# Side-chain edits in a nanobody against a bacterial hydrolase-like domain

The site on this bacterial KANL3/Tex30 alpha/beta hydrolase-like domain-containing protein posed a mixed chemical problem. Aromatic and aliphatic side chains lay among acidic ones, so a binder had to cover nonpolar surface without stranding polar groups. The effect of each edit was inferred from predicted structures, and neither structures nor outcomes were measured.

Target: MNTFILPGYSSSNKEWLEQCSTSISVDGFIRPVYWDHWKDEKEIFDAKEKANLIARHSKGDKVNIIAKSIGTIVASLVINQIPDQINKVIFCGIPLNDINSLEKKIILDSIAKIDKAKIICLQNNKDPHGDESQVKDFLSDSIEIKIKEADNHSYNYFKDFNDFLNS

Starting nanobody: QVQLVEYGGGSVQAGGYLRLSCVASGSISSISSTGWYRQAPGKERELVASIFRTGGTLYADSVKGRFTISRDNAKNTVYLQMNSLKPEDTAVYYCAAIRIGLNARIYWGQGTQVTVSS

Folding the sequences together gives this model.
Amino acid sequence: MNTFILPGYSSSNKEWLEQCSTSISVDGFIRPVYWDHWKDEKEIFDAKEKANLIARHSKGDKVNIIAKSIGTIVASLVINQIPDQINKVIFCGIPLNDINSLEKKIILDSIAKIDKAKIICLQNNKDPHGDESQVKDFLSDSIEIKIKEADNHSYNYFKDFNDFLNS
Amino acid sequence: QVQLVEYGGGSVQAGGYLRLSCVASGSISSISSTGWYRQAPGKERELVASIFRTGGTLYADSVKGRFTISRDNAKNTVYLQMNSLKPEDTAVYYCAAIRIGLNARIYWGQGTQVTVSS
Repeated sequence: MNTFILPGYSSSNKEWLEQCSTSISVDGFIRPVYWDHWKDEKEIFDAKEKANLIARHSKGDKVNIIAKSIGTIVASLVINQIPDQINKVIFCGIPLNDINSLEKKIILDSIAKIDKAKIICLQNNKDPHGDESQVKDFLSDSIEIKIKEADNHSYNYFKDFNDFLNS
Repeated sequence: QVQLVEYGGGSVQAGGYLRLSCVASGSISSISSTGWYRQAPGKERELVASIFRTGGTLYADSVKGRFTISRDNAKNTVYLQMNSLKPEDTAVYYCAAIRIGLNARIYWGQGTQVTVSS
């Protein structure tokens, strides 16, 4: 079992990634993913390239994914490539205000390929990248949405992550 | 291609104010957010404030209530109004714009110095 942790875009997400990685207690390997552009500002983030690397590193094993913000696009591409290997998926803060209709379709297609019991969305109700009403309209009743009372994009809900991954 | 140019840096006494401007040009229609970052000597660059496509804003705790980020879409300009300045606000201030999506990136301005003397 590999558990991949896919953070948001900015290098400020490194702290979240490390806190999440040390707070998760699940069987197998915990795989925090550090984005290349955090070390080299000239690197262009290519979500398809990142997803291809993750799918290859899974080596046919079952996969958990914890994904935040832009990480939810990468996660969706992984799910679309290896749907039969997916064990459990957590989406945090889908960046609906920042993405286009193609990127939205990629997310919805990924959800449609796995059992809805395998995936949850944690959503801060006043997240500036996409609020509660936007996420509920986008996902409808396709998967469980856990609403949190917050106006930020932080998603430090590590207990909820453990509870779902171990359920 | 996005280019960002900062204006409005300078020296002020503690308790004073400054207004920074960030003028954007190029392929700006796809920008998800624009923000201000700062870097003091010997410290890492830190986020100060962001403004998102929707007009929503985010502030670092250290500047809440003192700084205000705003945007003028007609001029492609983002502003940082800095009030009640403190010596610890002394830093190089950078404008940054982020494009999110399948091919994401960040664009940086050259920076402008802000110096707050006691």

Numbering is sequential along each chain, and all edited positions belong to the binder. Initially, CDR3 lay across target Y9, F45, I70 and E103, CDR2 met target N97, P128 and H129, and CDR1 touched target D98. Each mutant was made from, and compared with, the best design so far, called the baseline.

## CDR2 and the CDR3 backbone contacts

Evaluating F to L at position 52, R to Y at 53 and L to I at 102 suggested much poorer predicted binding. F52 had rested on target P128 and H129, R53 had hydrogen-bonded to the target N97 backbone, and binder L102 had packed against target E103 and I106. No reliable pose emerged, leaving the cause unresolved.

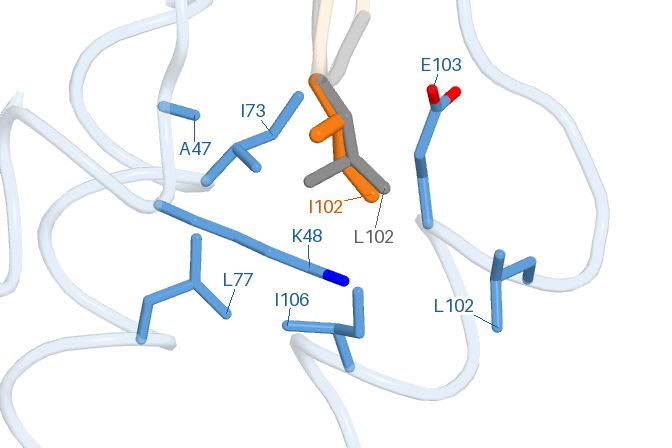
L to I at 102 near target A47, E103 and I106, with the old side chain gray, the new one orange and target residues blue. Each close-up shows one of several predicted models, with close polar atoms joined by dashes; the text goes by what most predictions agree on, which may be fewer bonds.

T to N at position 54 and A to S at 104, placed in the baseline, shifted predicted binding favorably. N54 still met target N97, and the small S104 preserved packing on target Y9 and F45 and a backbone hydrogen bond with F45. The new contacts arose elsewhere: binder S32 bonded to the target D98 backbone, R105 reached target I44, and binder L102 met target L102. Both edits were carried forward.

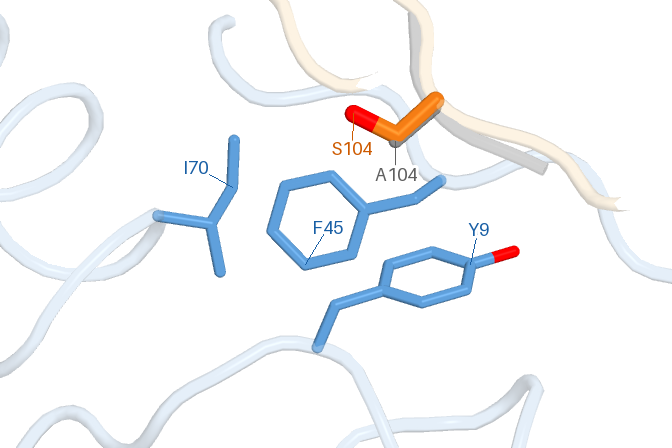
A to S at 104 beside target Y9, F45 and I70.

I to K at position 100 with R to L at 105 amounted to a large predicted downgrade, with no dependable pose. I100 had packed on target Y9, I70 and D98, and R105 on target I44. Despite the nearby aspartate, lysine may have been costly to bury in that partly nonpolar patch.

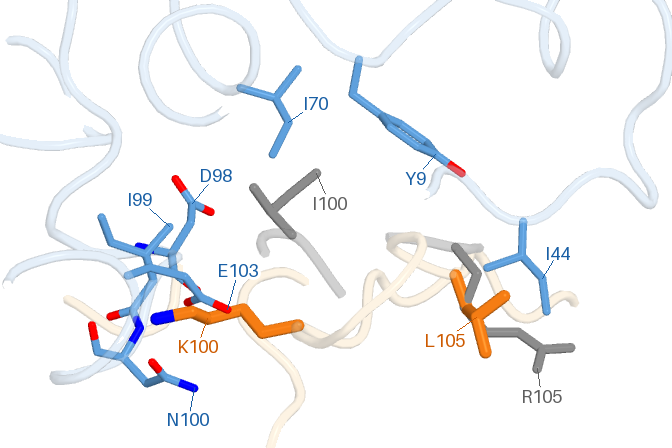
I to K at 100 and R to L at 105, overlaid on the baseline pose near target Y9, I44, I70 and D98.

After N to D at position 54 and S to Y at 104, the binder was predicted to bind far more loosely. Its placement became uncertain. Tyrosine plausibly crowded the spot where serine had fitted against target Y9 and F45, although the new charge beside target N97 could also have contributed.

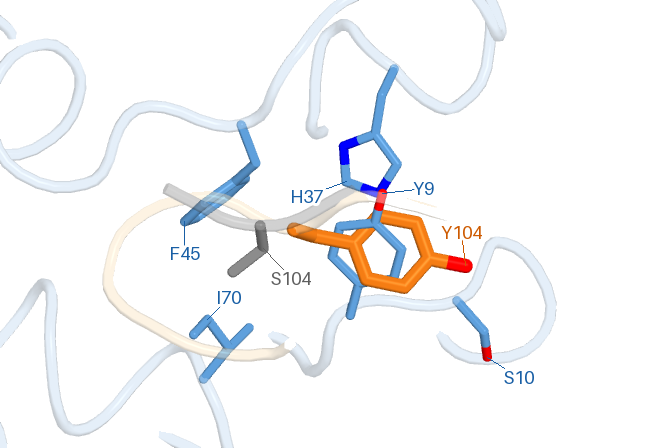
S to Y at 104, overlaid on the baseline pose near target Y9, F45 and I70.

Modelling G to Y at position 101, S to T at 104 and R to N at 105 pointed to much weaker binding, without a settled pose. G101 had grazed target F45, I70 and E103, perhaps leaving no room for a ring. Threonine also added a branch beside target F45, and asparagine shortened the side chain that had reached target I44.

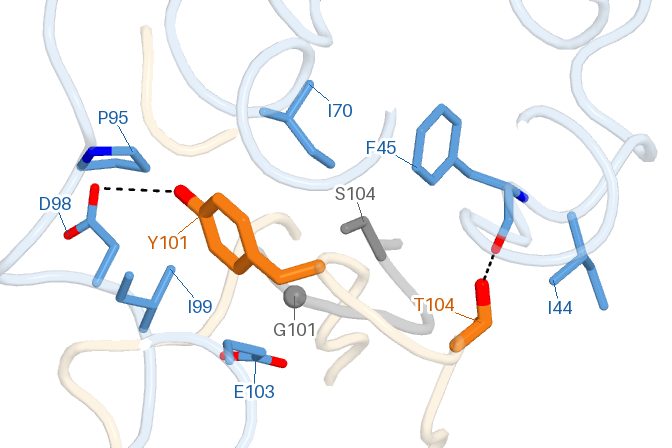
G to Y at 101 and S to T at 104 near target F45, I70 and E103.

## The surface around target N97, D98 and E103

R to K at position 53 and I to L at 100, introduced into the baseline, moved predicted binding favorably. R53 had by then only brushed the target, whereas K53 packed on target N97 and hydrogen-bonded to its backbone. L100 kept nonpolar bulk against target Y9 and D98. N54 gained target P128, while S32 lost its hydrogen bond and binder L102 its contact with target L102. The lysine's bond offered a plausible explanation, though not an isolated one, and both edits were kept.

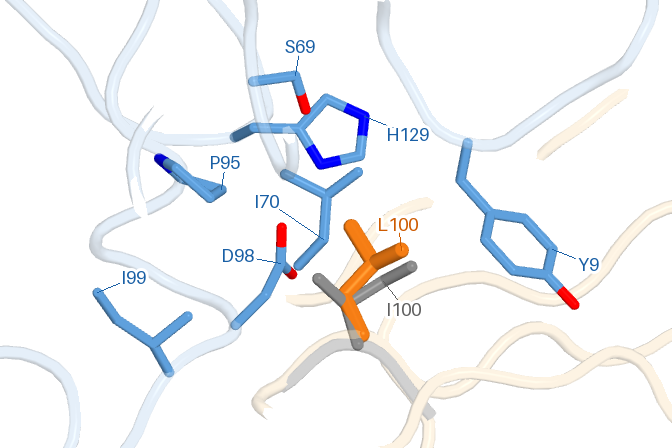
I to L at 100 among target Y9, I70 and D98.

S to T at position 32 with L to F at 102 represented a large downgrade in predicted binding. T32 added a hydrogen bond to target D98, and F102 reached target I73, L77 and L102 while leaving K48. However, K53 lost its bond to target N97, and N54 moved from target P128 to N97. The added bulk may have pushed CDR2 out of position.

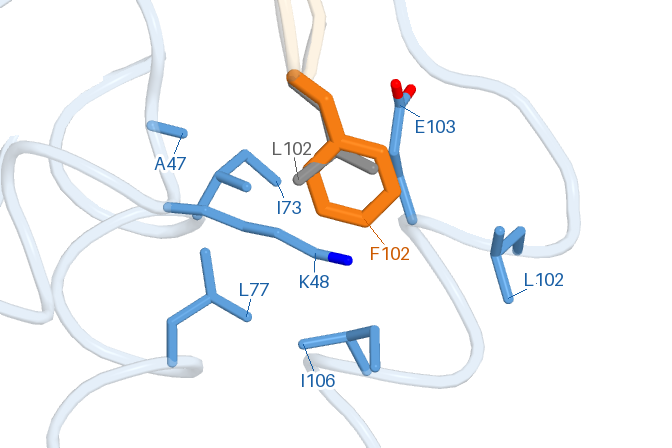
L to F at 102 among target I73, L77, E103 and I106.

With I to V at position 98 and L to V at 102, the binder was expected to bind more loosely. V98 still touched target Y9, and V102 kept the backbone bonds to target A47 and E103. The shorter V102 no longer reached target I106, however, and R105 lost target I44, consistent with thinner packing.

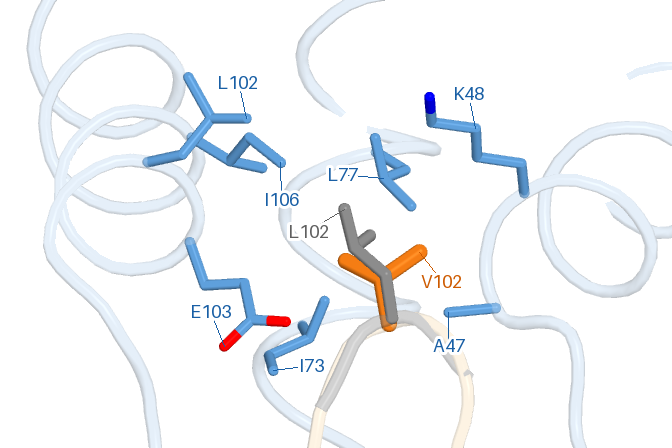
L to V at 102 near target K48, E103 and I106.

Assessing N to R at position 54 and R to K at 105 suggested poorer predicted binding. R54 traded packing on target P128 for packing and a hydrogen bond at N97, and S32 bonded to target D98. K105 kept the positive charge but lost target I44. The new polar contacts apparently did not repay the lost packing.

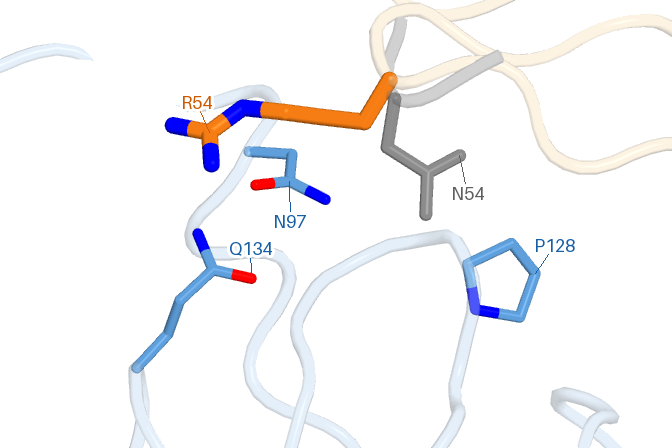
N to R at 54 near target N97 and P128.

S to H at position 32, I to W at 98 and R to W at 105 together shifted predicted binding sharply for the worse. H32 bonded to the target D98 backbone, but the tryptophans gave up packing on target Y9 and I44. Binder L58 gained target P128, and R99 paired with target E103. Against this, the salt bridge from framework R45 to target E41 disappeared, as did the K53 bond and N54 packing, suggesting that the larger side chains had displaced the binder.

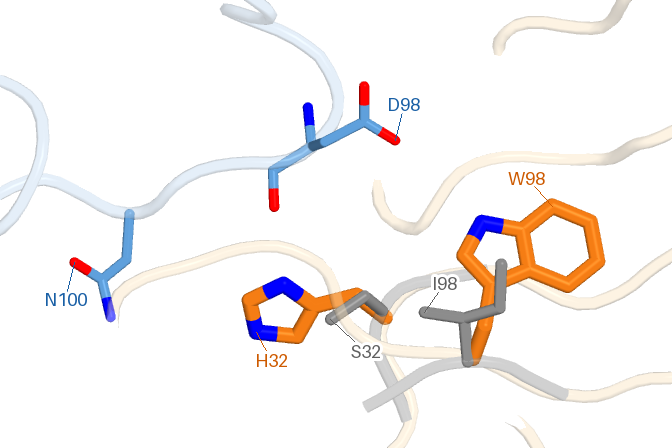
S to H at 32 and I to W at 98 near target D98 and N100, with the baseline overlaid on the new pose.

## The target loop from I44 to D46 and its surroundings

L to K at position 58, R to V at 99 and N to L at 103 made for a large predicted downgrade, and no credible pose was found. Neither L58 nor R99 had touched the target consistently, and N103 had only skimmed target I44, F45 and D46. These contacts did not explain the result.

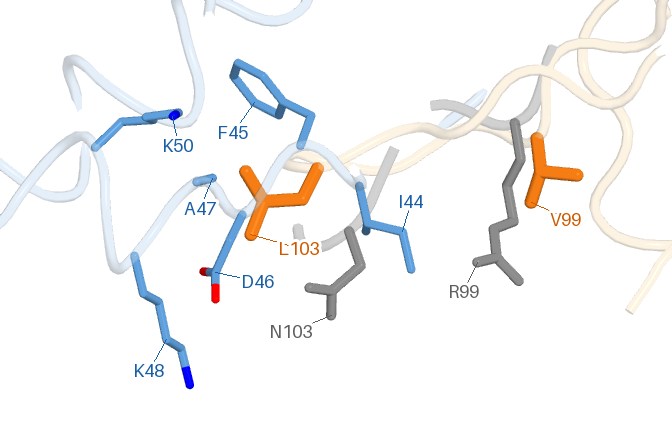
N to L at 103 and R to V at 99, overlaid on the baseline pose near target I44, F45 and D46.

After L to K at position 58, N to L at 103 and I to T at 106, the binder was predicted to bind more tightly. L103 packed on target I44 and D46. T106 retained the backbone bond to target Y9 and added a second through its hydroxyl, while K58 made no lasting contact. All three edits entered the baseline. Since the preceding mutant shared two of them, either V99 had been harmful, perhaps by altering the loop's shape, or T106 compensated strongly, or both.

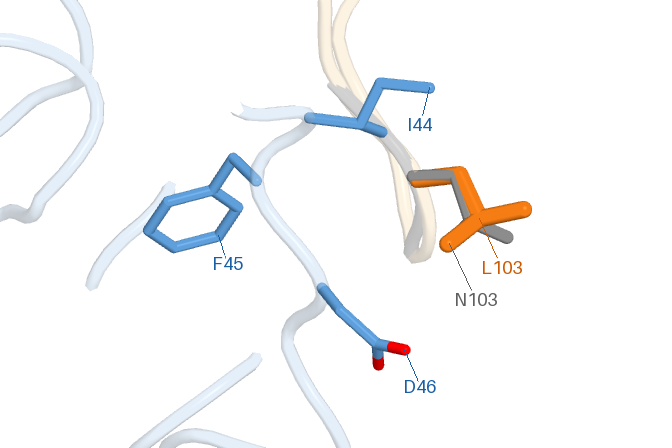
N to L at 103 against target I44, F45 and D46.

Modelling L to V at position 103 and S to D at 104 indicated much poorer binding, with the pose left undetermined. Valine shortened the side chain covering target I44 and D46. Aspartate brought a charge to the site against target Y9 and F45, where shedding its water would probably be costly.

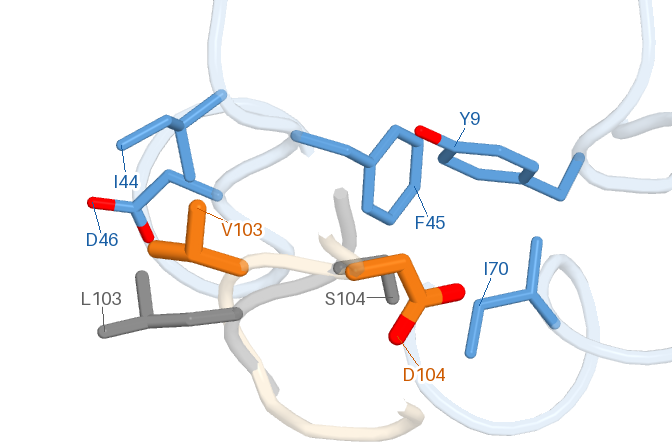
L to V at 103 and S to D at 104, overlaid on the baseline pose near target Y9, I44, F45 and D46.

G to Y at position 101 and L to P at 103, placed in the baseline, shifted predicted binding very unfavorably. As in the earlier Y101 mutant, no trustworthy pose formed, consistent with little room beside target F45 and I70. Proline also replaced the leucine on target I44 and may have strained the backbone between the hydrogen-bonded binder residues 102 and 104.

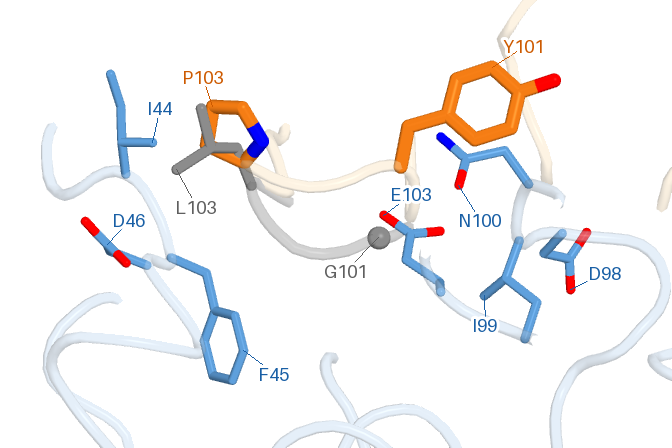
G to Y at 101 and L to P at 103 near target I44, F45 and E103.

## CDR1 and the helical face

S to N at position 32 with L to G at 103 amounted to a large predicted downgrade. G103 lost the packing on target I44 and D46. N32 and N54 gained bonds to the backbone of target D98 and P128, respectively, but K53 lost its bond to target N97. That loss accompanied every replacement of S32, hinting that larger residues there disturbed CDR2.

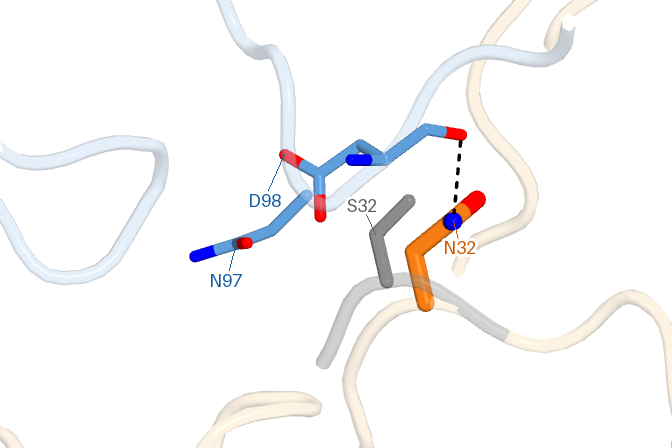
S to N at 32 beside target N97 and D98.

After N to T at position 54 and L to T at 102, the binder was expected to bind more loosely. T54 packed on target N97 and bonded to the P128 backbone. T102 added a side-chain hydrogen bond to target E103 but lost target K48 and I106. As with valine, a short side chain seemed unable to span the helical face.

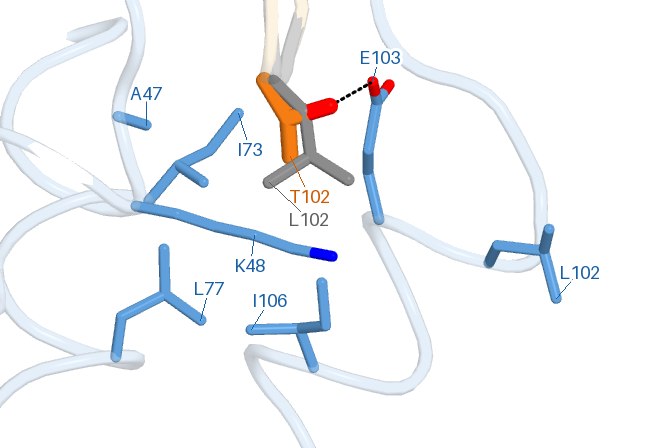
L to T at 102 near target K48, E103 and I106.

## Side-chain preferences of the site

The best design carried K53, N54, K58, L100, L103, S104 and T106. It was predicted to bind far better than the starting nanobody, with a confidently modelled interface.

Final nanobody: QVQLVEYGGGSVQAGGYLRLSCVASGSISSISSTGWYRQAPGKERELVASIFKNGGTKYADSVKGRFTISRDNAKNTVYLQMNSLKPEDTAVYYCAAIRLGLLSRTYWGQGTQVTVSS

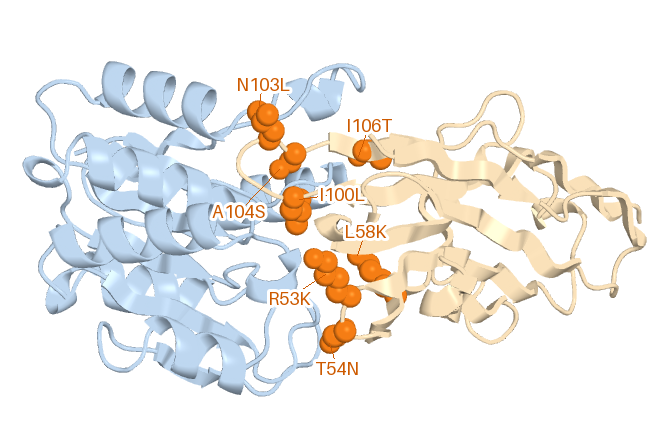
The final complex, with the target pale blue, the binder pale orange and side chains that differ from the start as orange spheres.

Because edits came in groups, individual preferences remained inferences. The predictions favored an aliphatic CDR3, with binder I98 on target Y9, L100 on Y9, I70 and D98, L102 on K48, E103 and I106, and L103 on I44 and D46. They favored glycine at 101 and a small, neutral residue at 104, alongside backbone bonds from binder 102 and 104 to target A47 and F45. Binder R105 covered target I44, and T106 offered a hydroxyl to target Y9.

Around this core, the predictions favored a small S32 by target D98, R45 paired with target E41, F52 and N54 on target P128, and K53 bonded to target N97. They argued against removing R99, adding aromatic bulk to CDR3, placing charge at 100 or 104, shortening the leucines at 102 and 103, and trading packing for extra hydrogen bonds.